# Nanobody design against a DUF3168 domain-containing protein

The target was a DUF3168 domain-containing protein from Pseudomonadota: MSYAAAAALQMAVFRRLSTAPALAGVAVHDALPPSPPGLFVLIGPEEVRDASDQSGEGADHRLVISVISDAEGFLAAKTVSVAISDLLAGPMPTLSRGRLVRLSFDRAVARRIGEGAVRRIDLTFRARIEL

The starting nanobody, numbered sequentially, was: QVQLVESGGGLVQAGGSLRLSCAASGFTLSTSYMAWYRQAPGKEREWVAAISWSGGSKRYADSVKGRFTISRDNAKNTVYLQMNSLKPEDTAVYYCNVFTLGYDPLDDKYWGQGTQVTVSA

Structure prediction before any mutation:
């Protein structure tokens, strides 16, 4: 089942980010909380595509992680984004299901939204998981 | 379902003050950016002020900066616009609008019916 490791990937990413000293004091959420602080990380949508081959079952995952800030300017959000990128470039986490073969940064998109009241950076990561 | 109801408009002399309210129902305001817009007859709707979900960021159009103050009371699900030193050019229908922080944004599809502000010379 190509989707079988989706929860395992999300949990591993959540744990890595929420326990990292580099992100101390920055809230990390996997769903929008009722009263978010002025700077936070939201682990967002995931797209999974079957990528099974002759060797066995596998999937390609695309995961979006967003940094959302109401500070003036992008520095606060960019600082957090760099920390996320560095943390996910480190050693591959062990998954509860499947084997993470590759986890790499794909792109970042920075936007001013809310008539300039909100800064948002969407980081896209790609993962290959073999089952 | 989201509903936005503006109130507090009226007729006022130039130099006077009004306080507009935008009462929201059907969603949690503390996860939403809120903004005020206005539209004078024959003109396009223009942005006036905005406030972030936490209240930590407030923005104003240059034409109202220093005269208008946006605030929010998340316990009452209400956003306010305090308008001081009003000028005839502030005459318009004032609307509030809501946007969310999630991945399914409520762009401009939630508008109230507006409240009329008329500033006489």

Every structure and binding outcome here was computed, and none was measured.

## Round 1: S30H + L101Y + Y103L

These changes were predicted to diminish binding greatly, and no reliable complex emerged. In CDR1, S30 had hydrogen-bonded to the backbone of target P34. In CDR3, L101 had rested on target L32 and F40, while Y103 had hydrogen-bonded to target S66 and the L42 backbone. Tyrosine may have crowded position 101, and leucine at 103 lacked a hydroxyl.

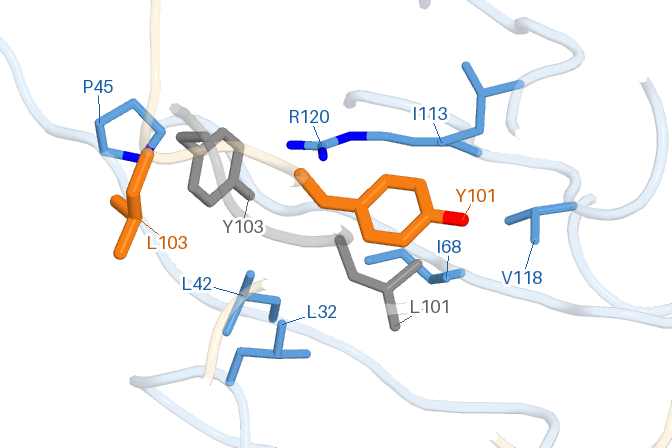
L101Y and Y103L near target L32, L42 and R120, with old side chains gray, new ones orange and target residues blue. These views use one predicted model apiece and draw its polar contacts as dashes; the discussion ignores those that don't recur across predictions.

## Round 2: S30N + W53F

The model judged this pair less likely to bind and could not place it with confidence. W53 in CDR2 had covered a largely nonpolar target patch including P36, F40, I68 and V118, with hydrogen bonding to the P36 and P37 backbone. Phenylalanine's smaller ring had no hydrogen-bond donor, though replacing S30 may also have mattered.

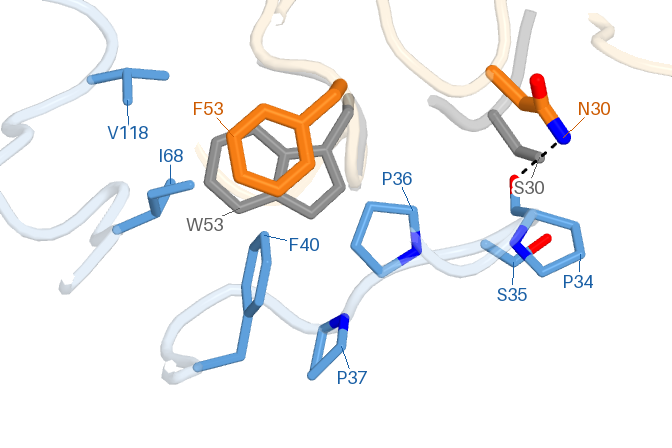
W53F and S30N beside target P34, P36 and F40.

## Round 3: T31K + S52E + R59K

Much weaker binding was predicted, with no dependable pose. T31 in CDR1 had touched target L32, P34 and P36, a poor setting for charge. In CDR2, S52 had hydrogen-bonded to target D70, and R59 had formed a salt bridge with target E72. Lysine preserved the charge at 59, but glutamate at 52 probably repelled D70.

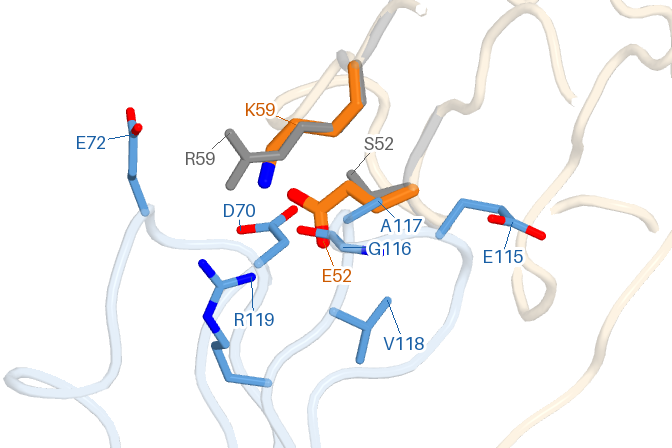
R59K and S52E near target D70 and E72, with the variant overlaid on the earlier pose.

## Round 4: Y33S + W53V

This variant was far less likely to bind, by the model, and its placement was uncertain. Y33 in CDR1 had lain against target G114 and hydrogen-bonded to its backbone. Shrinking both aromatic residues probably left gaps, there and over the target's F40 patch.

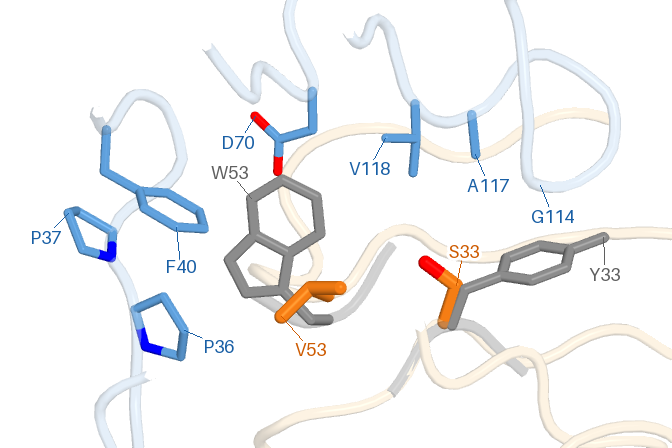
W53V and Y33S near target F40 and G114, superimposed on the earlier pose.

## Round 5: W53Y + S57N

Predicted to bind more tightly, this design became the incumbent. Y53 still covered target P36, F40, I68 and V118, but its hydrogen bonds shifted to the G38 and D70 backbone. In CDR2, N57 kept serine's bond to the target A117 backbone and added one to the D70 backbone. Binder R59 also no longer sat near the like-charged target R119. Both new side chains suited exposed backbone groups, so neither could claim sole credit.

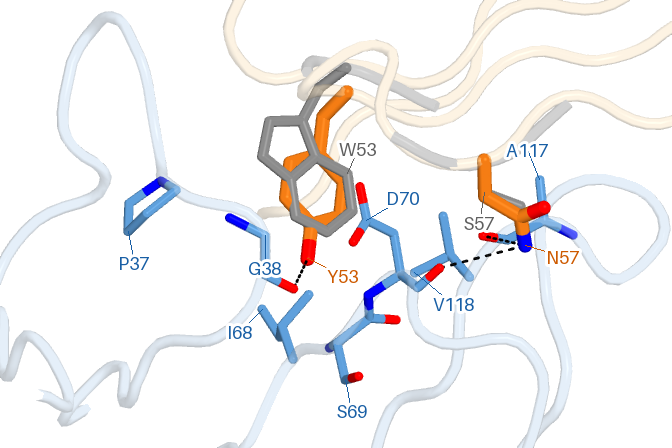
W53Y and S57N with target G38, D70 and A117.

## Round 6: Y33I + F99L + G102T

Together these were predicted to boost binding, and they were carried forward. I33 touched target I113, G114 and V118, as tyrosine had in the incumbent. In CDR3, L99 reached target I113, whereas phenylalanine had made no lasting contact. T102 lost glycine's backbone bond to target R120, and Y53 lost its bond to the D70 backbone. A better nonpolar fit around I113 may have outweighed those losses.

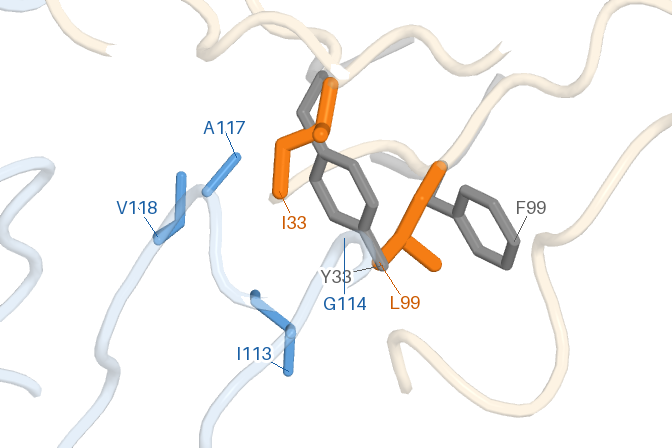
Y33I and F99L against target I113, G114 and V118.

## Round 7: I33H + Y53V + R59I

Predicted binding fell sharply, leaving no trustworthy complex. Histidine brought polarity to a nonpolar contact, and valine removed the ring at 53. Isoleucine could not reproduce the hydrogen bond R59 had been making to the target E115 backbone. Any of these could have contributed.

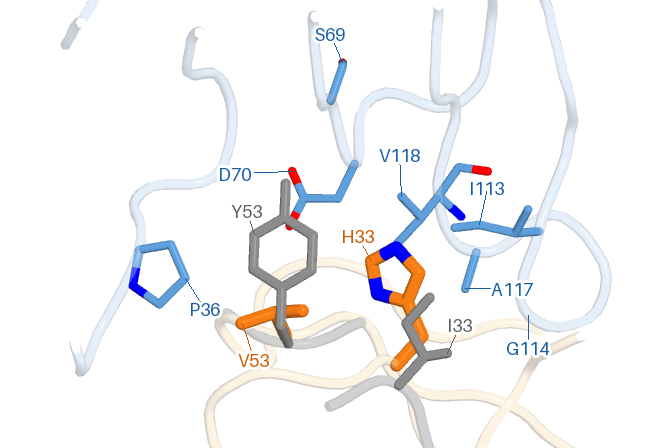
Y53V and I33H near target P36, I113 and V118, laid onto the earlier pose.

## Round 8: S52V + L99M + L101D

The model rated this combination far less likely to bind and found no convincing pose. Valine removed the hydroxyl that had bonded to target D70, and aspartate put a charge where L101 had touched target L32. Both seemed harsher than substituting methionine beside target I113.

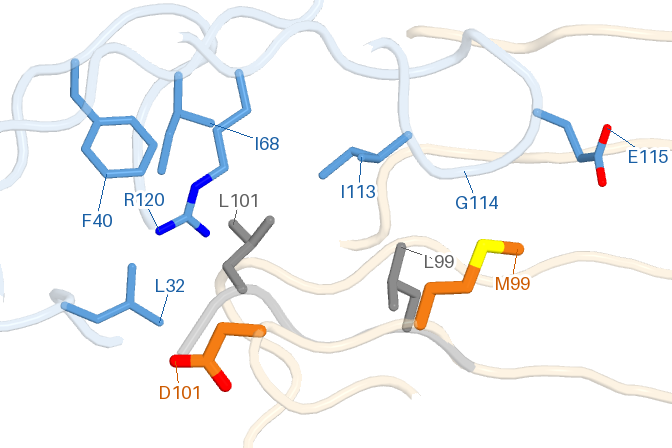
L101D and L99M near target L32 and I113, overlaid on the earlier pose.

## Round 9: S30G + I33M + Y53L

Binding was predicted to be much weaker, and the pose was unresolved. Glycine removed the serine side chain beside target P34, while methionine replaced compact I33 with a flexible chain. Leucine at 53 was nonpolar but lacked tyrosine's flat ring and hydroxyl, suggesting that hydrophobicity alone was insufficient.

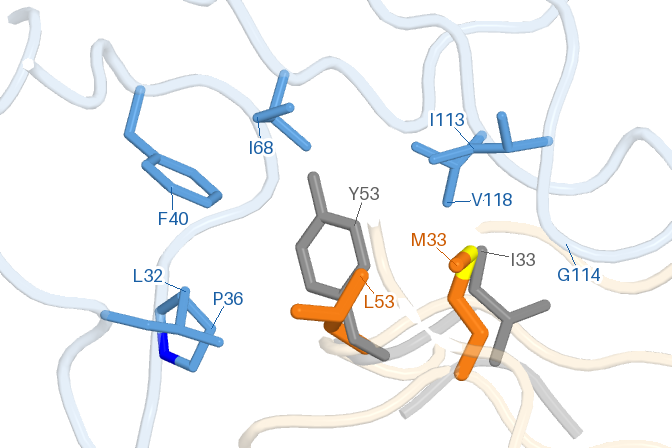
Y53L and I33M beside target F40, I68 and I113.

## Round 10: S30D + I51T + Y53F

This set was predicted to diminish binding. D30 traded the target P34 backbone bond for one to S35, while position 51 in CDR2 only grazed target A117 before and after. F53 retained the nonpolar contacts but lost the target G38 backbone bond and the D70 contact, pointing to a role for tyrosine's hydroxyl.

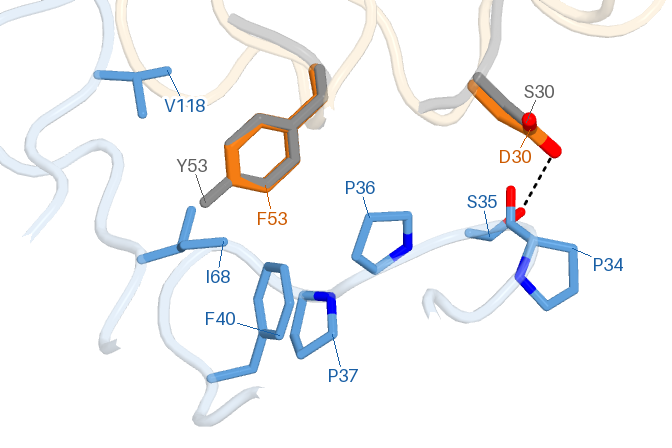
Y53F and S30D near target P34, S35 and F40.

## Round 11: Y53F + R59K + L101I

By the model, this variant was less likely to bind than the incumbent. F53 again lost its links to the target G38 backbone and D70. K59 formed a salt bridge with target E72 but gave up arginine's E115 backbone bond and G116 contact. I101 added target I68 to the existing L32 contact. The missing hydroxyl, shared with round 10, was a plausible cause, though never tested alone.

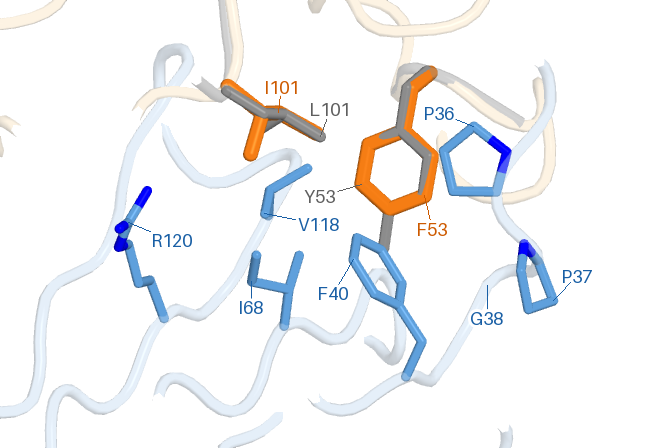
Y53F and L101I with target G38, F40 and I68.

## Round 12: I33V + L101G

A large drop in binding was predicted, with no credible placement. Valine shortened the side chain facing target I113 and V118, and glycine eliminated the one touching target L32. Lost packing and a looser CDR3 were plausible explanations.

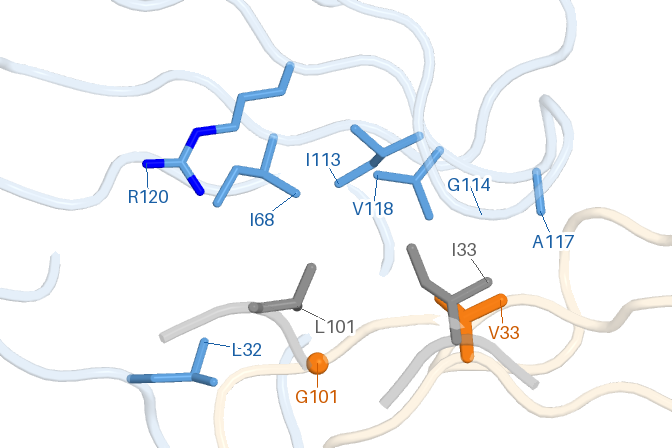
I33V and L101G near target L32, I113 and V118.

## Round 13: S52R + Y53I + L99T

This design was predicted to bind far more weakly, and its pose remained doubtful. Arginine complemented target D70 in charge but was possibly too bulky for serine's place. Isoleucine removed the ring at 53, and threonine offered target I113 less nonpolar surface than L99 had.

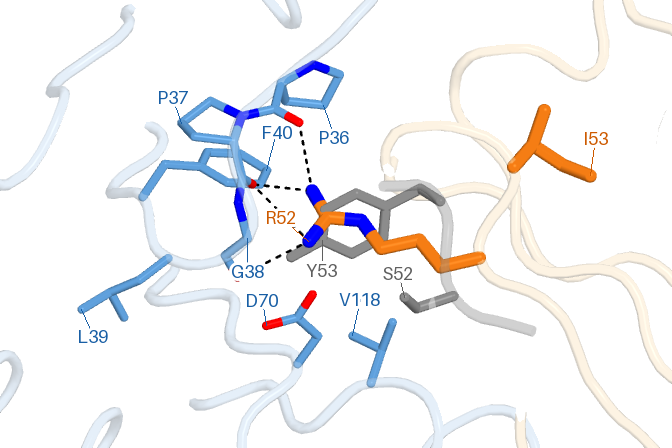
S52R and Y53I beside target F40 and D70.

## Round 14: I33Q + L101Q

The glutamine pair was much less likely to bind, by the model, and yielded no reliable structure. I33 and L101 had faced the target's hydrophobic I113, V118 and L32, whose side chains presumably could not satisfy buried amides.

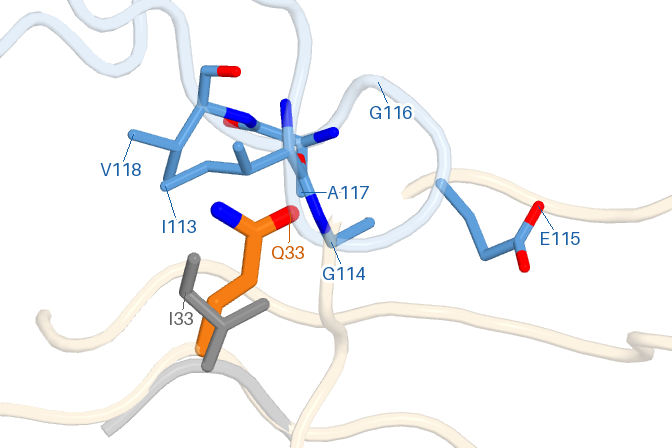
I33Q near target I113, G114 and V118, superimposed on the earlier pose.

## Round 15: M34S + T100P + L101I

These changes were predicted to boost binding and were kept. Where leucine had touched only target L32, I101 also reached F40 and I68, and its backbone hydrogen-bonded to target R120. Binder Y53 gained a bond to the target P37 backbone and R59 regained its E72 salt bridge, although N57 lost packing against A117.

Positions 34 in CDR1 and 100 in CDR3 made no sustained target contact before or after, so contacts did not explain their role. Proline may have stiffened CDR3. L101I had also appeared in the weaker round 11 variant, so its benefit alone remained unknown.

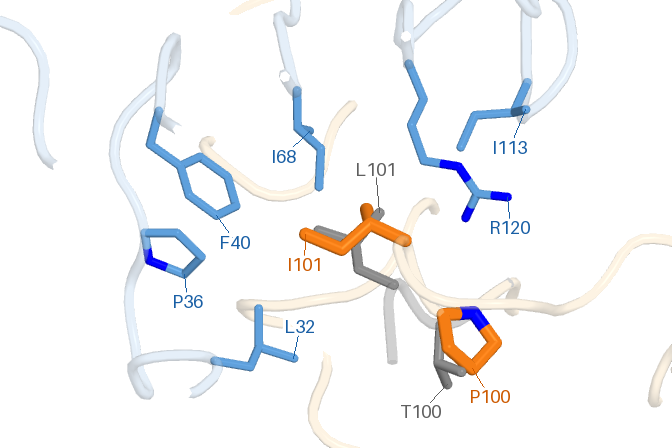
L101I and T100P near target L32, F40 and I68.

## The final design

The round 15 design was the best overall, predicted to bind far more tightly than the start and with a confidently modelled interface. It carried Y33I + M34S + W53Y + S57N + F99L + T100P + L101I + G102T.

Its sequence was: QVQLVESGGGLVQAGGSLRLSCAASGFTLSTSISAWYRQAPGKEREWVAAISYSGGNKRYADSVKGRFTISRDNAKNTVYLQMNSLKPEDTAVYYCNVLPITYDPLDDKYWGQGTQVTVSA

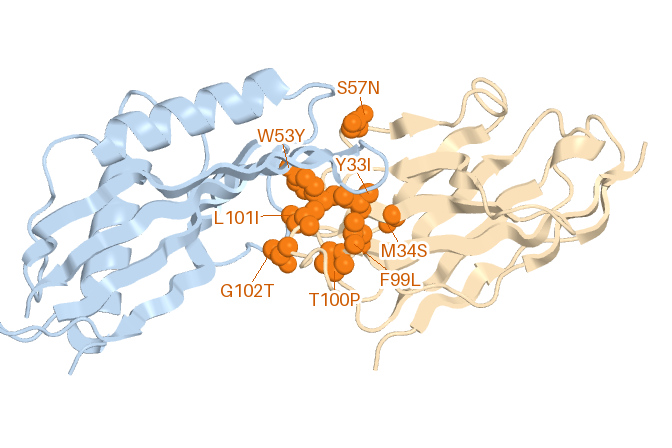
The final complex, with the target pale blue, the binder pale orange and side chains differing from the start as orange spheres.

## What this target wants

The predictions favored nonpolar packing bordered by hydrogen bonds. At binder position 53 they favored an aromatic ring able to donate a hydrogen bond, with tyrosine covering target P36, F40, I68 and V118 and bonding to the nearby backbone. Isoleucine suited position 33, against target I113 and V118, and leucine or isoleucine suited 101, against target L32.

Around target D70, the model favored small polar binder residues: S52, S54 and N57. Binder R59 paired with target E72, S30 and T31 met the proline-rich loop around target P34, and framework Y37 and W47 held target E115.

The predictions argued against aliphatic residues or phenylalanine at 53, polar or shortened side chains at 33 and 101, and replacing S30, S52 or R59. Because every round combined changes, these preferences were inferred from recurring patterns rather than isolated tests.